Side-chain replacements in a nanobody against an archaeal ferredoxin

The target is the ferredoxin component of the naphthalene 1,2-dioxygenase/salicylate 5-hydroxylase systems, from Archaea.

Target sequence: MTKFLVDKAVNIPEGKLKNITAAGKEIVIANVKGEYYAINNICTHAGAELHEGVLEGKELICPWHGAKWDVQTGDLIWFPQKLKNQQSYNVLIEGDNVFVEI

Starting nanobody, numbered sequentially along the chain: EVQLLESGGGLVQPGGSLRLSCAASGFTIIDNRMYWVRQAPGKGPEWVSTISAGLGITYYADSVKGRFTISRDNSKNTLYLQMNSLRAEDTAVYYCAKKRGDGVLMEGLYRGQGTLVTVSS

A model of the two together, with the target as the first chain:
């Protein structure tokens, strides 16, 4: 696994989202109360970009149809039908920088 | 002015293949995330496939994965959907689409007029 720079931690404040593309993957990083989590940025329901959604605690709400995703695990929290889980990724904090392992 | 013109639909038997085209003008396909969406009679829109701007990372709905391939030809500013192993449930009007700027809803995608695919024996 290789780590890829996401951004300086200060540029992703609590409650905010940052998207990146690295190693052929589109990934959204979320800051939840100072802890950083990463999942696939493309909602499995309809292909919406999750970084354009709403983060409420650990729940990332898809902007198109409101599927709620757990940013810690990639698991579906709520939707009226079953959806394939989002892929999750490990996040590393080194100094002032946030990295994602892919 | 943004324009999308889908073509290549028609009547095909189950197990058959079709290649849909979407000619784009007013913007550059490589610079935009592009979508295929379909709508069967009496149903809401269903996402089929997406290709990212730039690198061209592709995504597919589970219902079509392994059977459909999204691609583009930058020199012709055209998006494609290769559809293989077609099934009756693939019958729908197919639209290519893009966001209208910072639009956040699937219903807010700019779509062409669509091309009808009918899969019937």
């Amino acid at each position: 696994m290789t780590k890829f720079l996401v951004d300086k931690a200060v540029n992703i404040p609590e409650g905010k989202l940052k998207n990146i593309t690295a190693a052929g993957k589109e990934i959204v990083i979320a800051n939840v109360k100072g802890e950083y989590y990463a999942i696939n940025n493309i909602c499995t329901h309809a292909g919406a970009e999750l970084h354009e959604g709403v983060l409420e605690g650990k729940e990332l709400i898809c902007p198109w149809h409101g599927a709620k995703w757990d940013v810690q695990t990639g698991d579906l929290i709520w939707f009226p039908q079953k959806l394939k889980n989002q892929q999750s990724y490990n996040v590393l904090i080194e100094g002032d920088n946030v990295f994602v392992e892919i | 002015e943004v324009q999308l013109l889908e073509s290549g639909g028609g009547l095909v038997q189950p197990g058959g293949s079709l290649r849909l085209s979407c000619a784009a003008s007013g913007f550059t396909i490589i610079d935009n995330r592009m979508y295929w969406v379909r709508q069967a009679p009496g149903k809401g829109p269903e996402w089929v496939s997406t290709i990212s701007a730039g690198l061209g990372i592709t995504y597919y709905a589970d219902s079509v994965k392994g059977r459909f391939t999204i691609s583009r030809d930058n020199s012709k500013n055209t998006l494609y959907l290769q559809m293989n192993s077609l099934r009756a449930e693939d019958t729908a009007v197919y639209y290519c689409a893009k966001k209208r700027g910072d639009g956040v809803l699937m219903e807010g995608l700019y779509r062409g007029q669509g091309t009808l695919v009918t899969v019937s024996s």

Every structure here is computed and every binding outcome is predicted from the modelled interface, with nothing measured.

Step 1. The nanobody receives serine in place of Arg33, tryptophan in place of Tyr35, histidine in place of Lys99 and leucine in place of Val104. This variant is predicted to be a severely compromised binder. In the starting design, Arg33 forms salt bridges with the target's Glu26 and Glu49, and Lys99 with its Glu49 and Glu52. Tyr35 rests against target Trp64, to which Val104 makes a backbone hydrogen bond. The variant has no reliable pose, plausibly because the charge pairing is gone, though no replacement is isolated. The starting design remains the reference, the best design so far.

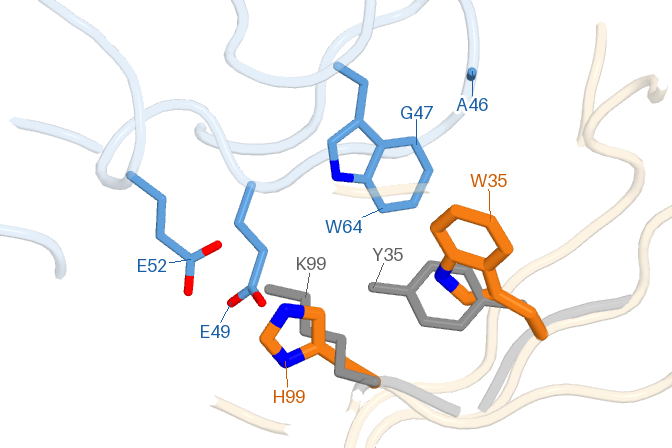
Histidine in place of Lys99 and tryptophan in place of Tyr35, overlaid on the earlier pose, with old side chains gray, new ones orange and target residues, including Glu49, Glu52 and Trp64, blue. Each close-up shows one of several predicted models, with close polar atoms joined by dashes; the text counts only contacts that most of the models share.

Step 2. With proline in place of Val104, the modelled complex seems far more loosely bound. Valine, in CDR3, makes a backbone hydrogen bond to target Trp64, whereas the variant cannot be placed with confidence. Proline restricts the backbone and may disfavor the binding shape of this particular loop sequence. The reference is unchanged.

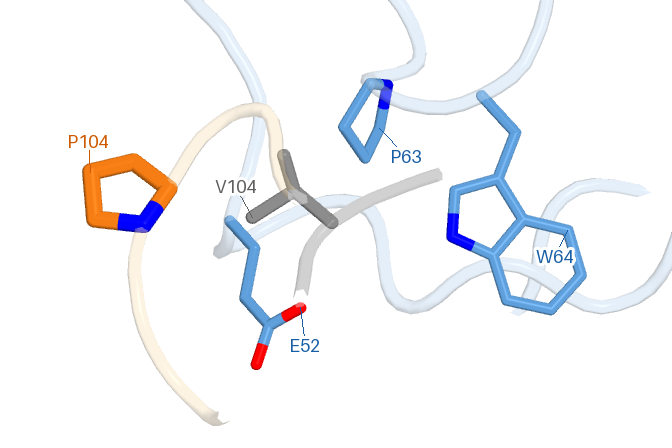
Proline in place of Val104, overlaid on the earlier pose beside target Glu52, Pro63 and Trp64.

Step 3. The replacements are glutamate in place of each of Leu55, Asp102 and Gly103, and proline in place of Val104. For binding to the target, the set is predicted to be beneficial. In CDR2, Leu55 grazes target Thr21, and Glu55 grazes Gly24 as well. In CDR3, position 102 makes no lasting contact either way, position 103 loses a faint touch on target Glu52, and Pro104 keeps the backbone hydrogen bond to target Trp64. These contacts do not explain the gain, but the effect of proline evidently depends on the surrounding sequence. This variant becomes the reference.

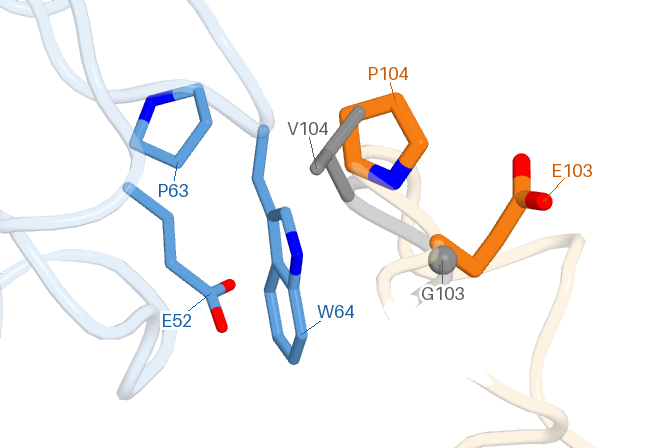
Proline in place of Val104 and glutamate in place of Gly103, with target Glu52, Pro63 and Trp64.

Step 4. Versus the reference, a design with proline in place of Leu105 is expected to bind about equally well. Leucine only brushes the target's Pro63 and Trp64. Proline settles against Trp64, but the nanobody's neighboring Pro104 loses its hydrogen bond to that residue, so gain and loss may cancel. Leu105 is retained.

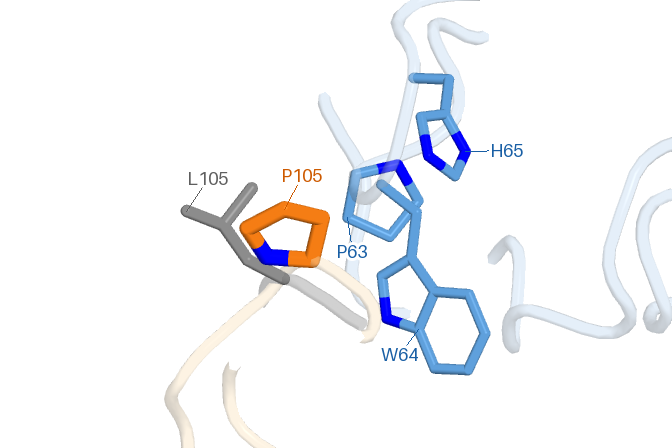
Proline in place of Leu105, with target Pro63, Trp64 and His65.

Step 5. The variant with histidine in place of Lys99 behaves in the prediction as a badly compromised binder. Lysine reaches from CDR3 to pair with the target's Glu49 and Glu52, and with histidine no dependable binding arrangement emerges. Histidine is shorter and mostly uncharged at neutral pH, so it probably serves this acidic patch poorly. The reference keeps Lys99.

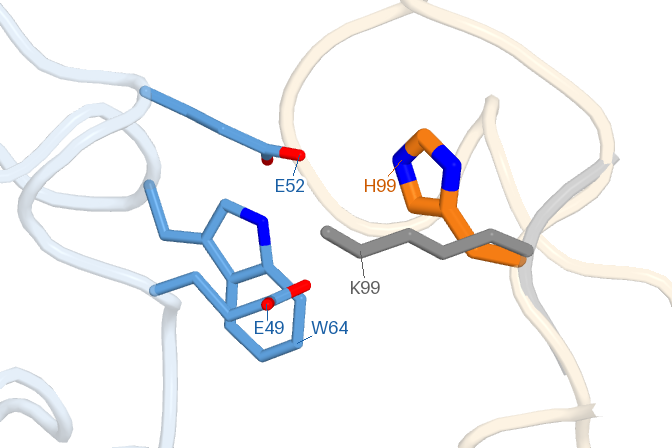
Histidine in place of Lys99, overlaid on the earlier pose beside target Glu49, Glu52 and Trp64.

Step 6. With asparagine in place of Arg33, the computed complex seems much more loosely bound. This CDR1 arginine forms salt bridges with target Glu26 and Glu49 and also lies against Glu49. Asparagine can donate hydrogen bonds but has neither the charge nor the reach, which likely explains why the variant's position on the target is uncertain. Arg33 stays.

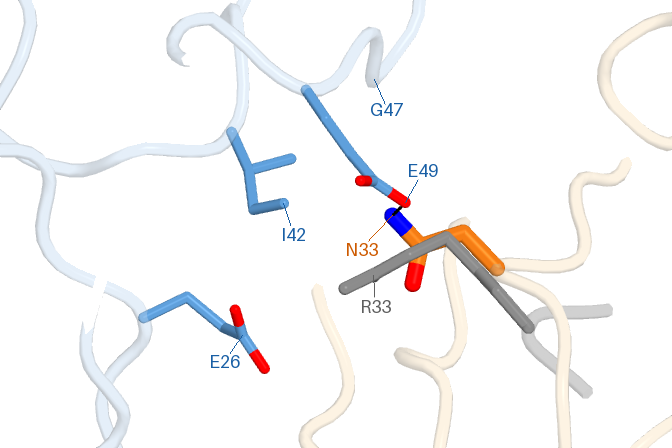
Asparagine in place of Arg33, with target Glu26, Ile42, Gly47 and Glu49.

Step 7. For binding to the target, threonine in place of Ile57 is predicted to be strongly detrimental. Isoleucine, in CDR2, fits against the target's Gly24 and Glu26, while the variant yields no trustworthy pose. Threonine keeps the branched shape but is smaller and more polar, suggesting that nonpolar bulk matters here. The replacement is dropped.

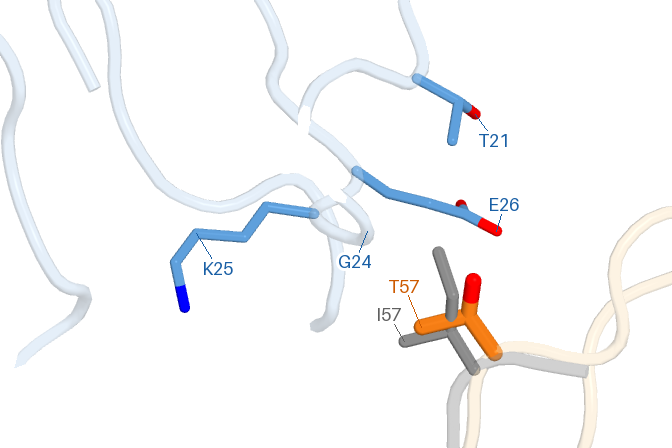
Threonine in place of Ile57, with target Thr21, Gly24, Lys25 and Glu26.

Step 8. Versus the reference, a design with proline in place of Ile57 is predicted to bind far worse. No convincing complex remains in which to trace the former packing against target Gly24 and Glu26. Proline is nonpolar, but its ring folds back onto the main chain, so it may both fall short of the target and distort CDR2. The reference stands.

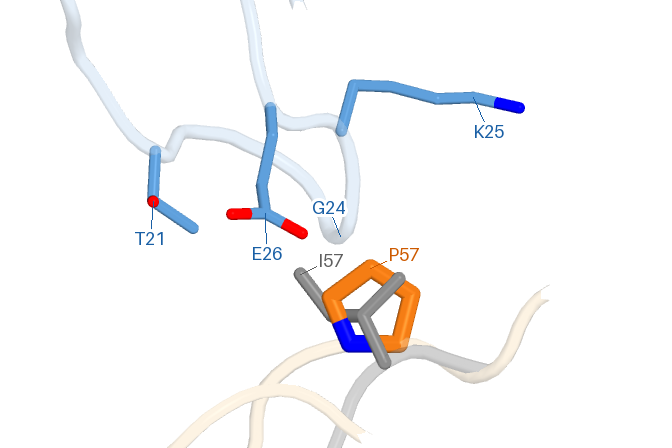
Proline in place of Ile57, overlaid on the earlier pose beside target Gly24, Lys25 and Glu26.

Step 9. The variant with alanine in place of Ile57 is modelled as a greatly compromised binder. Only a methyl group remains where isoleucine meets target Gly24 and Glu26, and the pose is again unresolved. Since alanine brings neither a hydroxyl nor a ring constraint, lost side-chain volume is the simplest explanation shared with threonine and proline. Ile57 is kept.

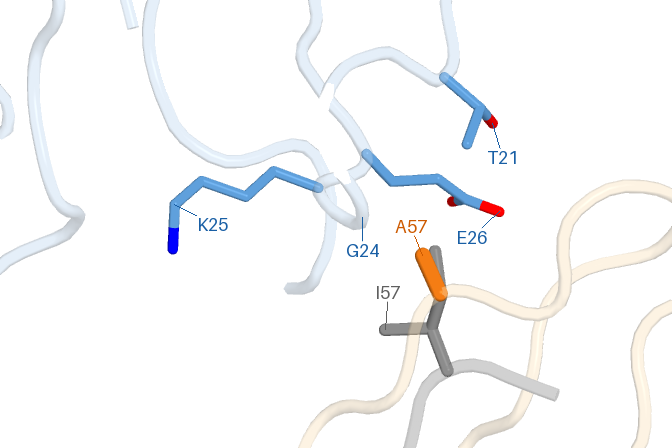
Alanine in place of Ile57, with target Thr21, Gly24, Lys25 and Glu26.

Step 10. With isoleucine in place of Met106, the predicted complex seems more loosely bound. Methionine, in CDR3, lies against the target's Trp64 and His65, whereas isoleucine meets only Trp64. Both side chains are hydrophobic, so the difference probably lies in methionine's longer, more flexible reach. The reference retains Met106.

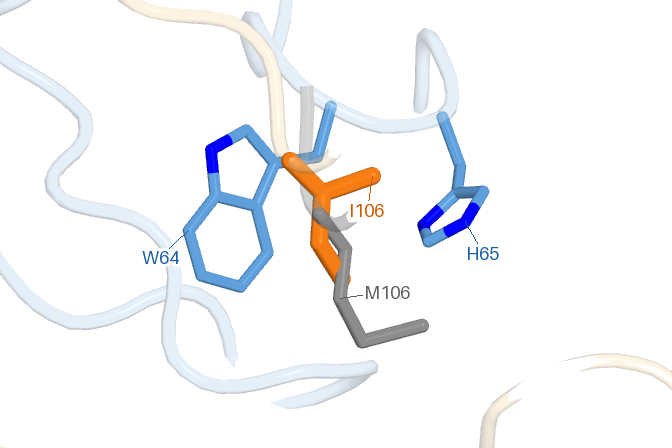
Isoleucine in place of Met106, with target Trp64 and His65.

Step 11. This step combines asparagine in place of Arg33, valine in place of Tyr35, alanine in place of Lys99 and leucine in place of Glu102. For predicted binding, the combination is highly detrimental. It removes the basic partners of target Glu26, Glu49 and Glu52, along with the tyrosine ring beside target Trp64, while the nanobody's Glu102 has no persistent contact to lose. The variant cannot be positioned reliably. Asparagine at 33 does comparable harm alone in step 6, so little can be inferred about the others. None is carried forward.

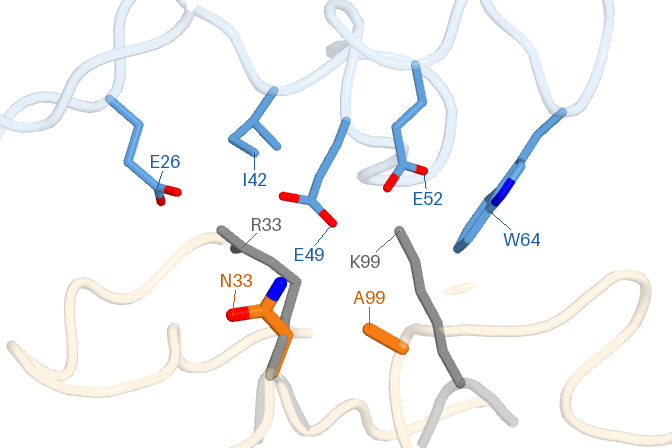
Asparagine in place of Arg33 and alanine in place of Lys99, overlaid on the earlier pose beside target Glu26, Glu49 and Glu52.

Step 12. Versus the reference, a design with valine in place of Pro104 is computed to bind about equally well. Valine preserves the backbone hydrogen bond to target Trp64 and adds packing against target Glu52, without evident benefit. Proline thus appears dispensable for the gain in step 3, which more likely comes from one or more of the new glutamates. Pro104 remains in the reference.

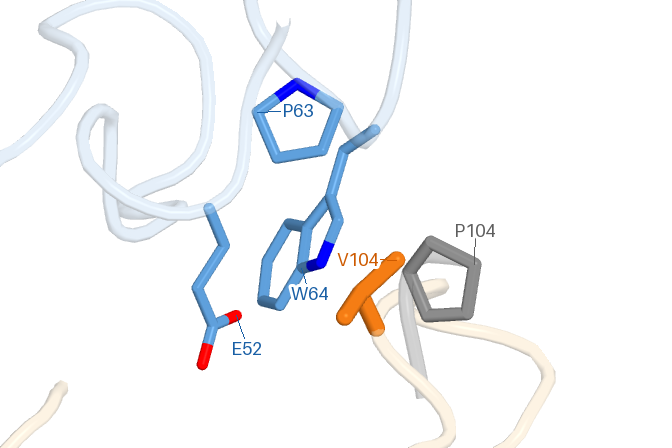
Valine in place of Pro104, with target Glu52, Pro63 and Trp64.

Step 13. The nanobody takes leucine in place of Glu55, aspartate in place of Glu102, valine in place of Pro104 and leucine in place of Met106. This variant is predicted to be a compromised binder. Leu55 only skims target Thr21, position 102 still has no regular partner, and Val104 adds contact with target Glu52 and Pro63. Leu106, like isoleucine before it, holds target Trp64 but loses His65. Elsewhere, Tyr35 gains a hydrogen bond to target Glu49 and Trp47 meets target Trp64, while Ile57 parts from target Glu26. The lost His65 contact fits step 10, but the cause cannot be isolated. The reference is unchanged.

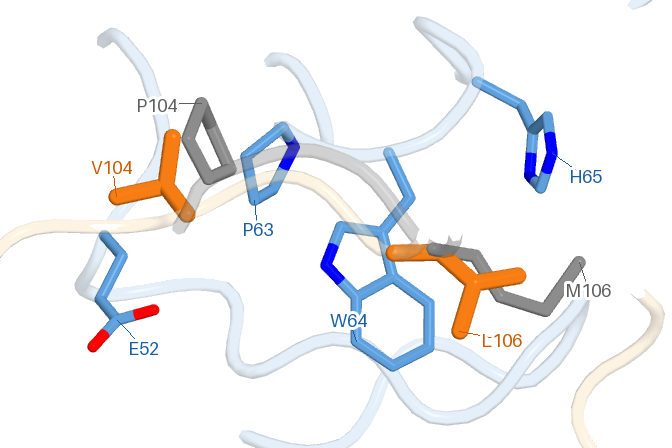
Valine in place of Pro104 and leucine in place of Met106, with target Glu52, Pro63, Trp64 and His65.

Step 14. With lysine in place of Gly54, the modelled complex seems more tightly bound. Neither residue makes sustained contact with the target from this CDR2 position. The adjacent Glu55 now rests against target Thr21, while Pro104 loses its hydrogen bond to target Trp64. A shift in the loop, or added positive charge facing an acidic site, might help, but the contacts do not settle the cause. Lys54 joins the reference.

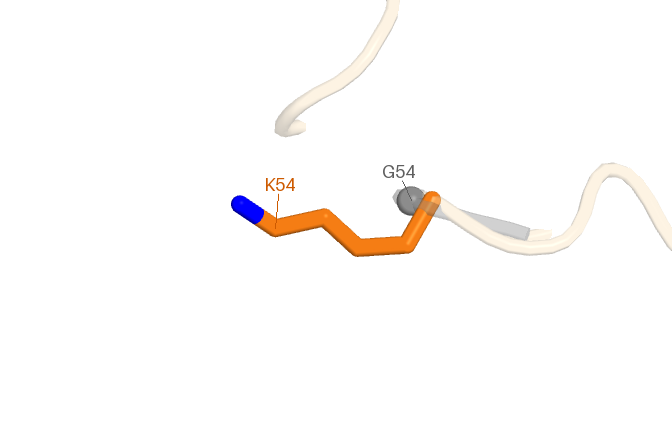
Lysine in place of Gly54, with no target residue near enough to be drawn.

Step 15. The replacements are histidine in place of Arg33, leucine in place of Ile57, asparagine in place of Lys99 and isoleucine in place of Met106. For binding, they are expected to be severely detrimental. The original residues pair with the target's glutamates and lie against its Gly24 and Trp64, whereas the variant has no well-defined pose. Loss of the long basic side chains is a likely cause, and leucine at 57 cannot be judged separately. The set is discarded.

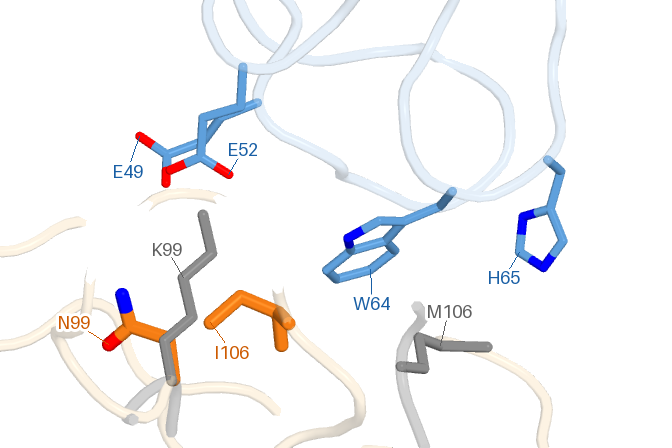
Isoleucine in place of Met106 and asparagine in place of Lys99, overlaid on the earlier pose beside target Glu49, Glu52, Trp64 and His65.

Step 16. Versus the reference, a design with phenylalanine in place of Leu105 is predicted to bind better. Leucine makes only glancing contact with target Trp64, while phenylalanine lies against Trp64 and His65. Its broad, flat ring plausibly suits these aromatic side chains. Nearby in CDR3, Pro104 gains packing against target Trp64 and Met106 gives it up. Phe105 is carried forward.

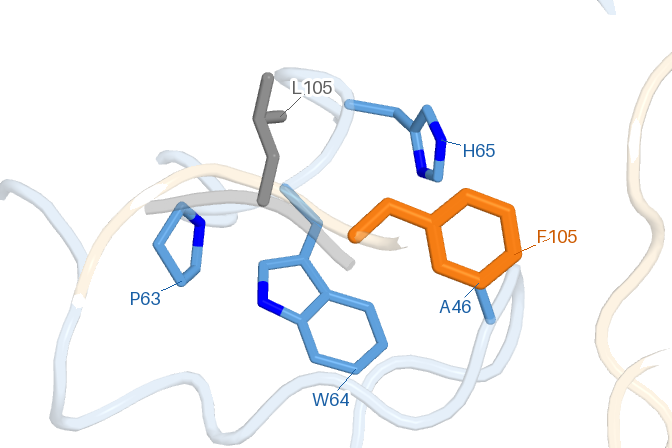
Phenylalanine in place of Leu105, with target Ala46, Pro63, Trp64 and His65.

The best design overall is that of step 16: EVQLLESGGGLVQPGGSLRLSCAASGFTIIDNRMYWVRQAPGKGPEWVSTISAKEGITYYADSVKGRFTISRDNSKNTLYLQMNSLRAEDTAVYYCAKKRGEEPFMEGLYRGQGTLVTVSS

It differs from the start by Lys54, Glu55, Glu102, Glu103, Pro104 and Phe105. It is predicted to bind far better than the starting nanobody, although confidence in its modelled interface is only moderate.

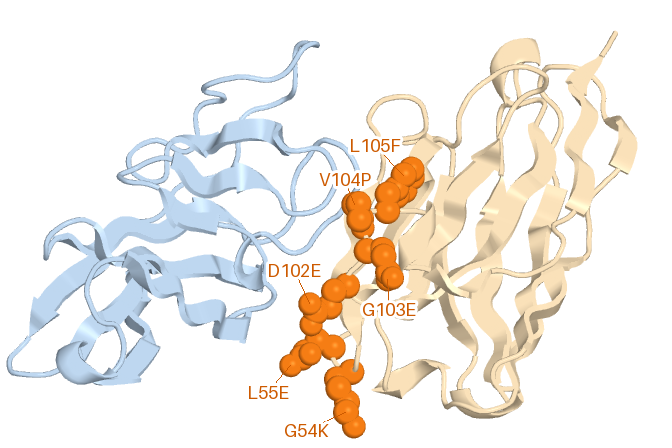
The whole final complex, with the target pale blue, the nanobody pale orange and the side chains that differ from the start as orange spheres.

Against this target, the predictions favor long, positively charged side chains facing the acidic patch. In the final model, Arg33 pairs with target Glu26 and Glu49, and Lys99 with target Glu52. They also favor nonpolar bulk at nanobody position 57, against target Gly24, and rings around target Trp64 and His65: Phe105 meets both, with Tyr35 and Pro104 beside Trp64. Methionine is preferred to isoleucine at 106, at least before Phe105 arrives, and lysine at 54 helps without steady contact. Other modelled contacts, never varied, join Trp47 to target His45, Ala46 and Gly47, Tyr59 to target Glu26 and Ile42, and Asp62 to target Lys84. The predictions argue against short or neutral residues at nanobody positions 33 and 99, smaller residues at 57, and proline at 104 in the otherwise unaltered starting sequence.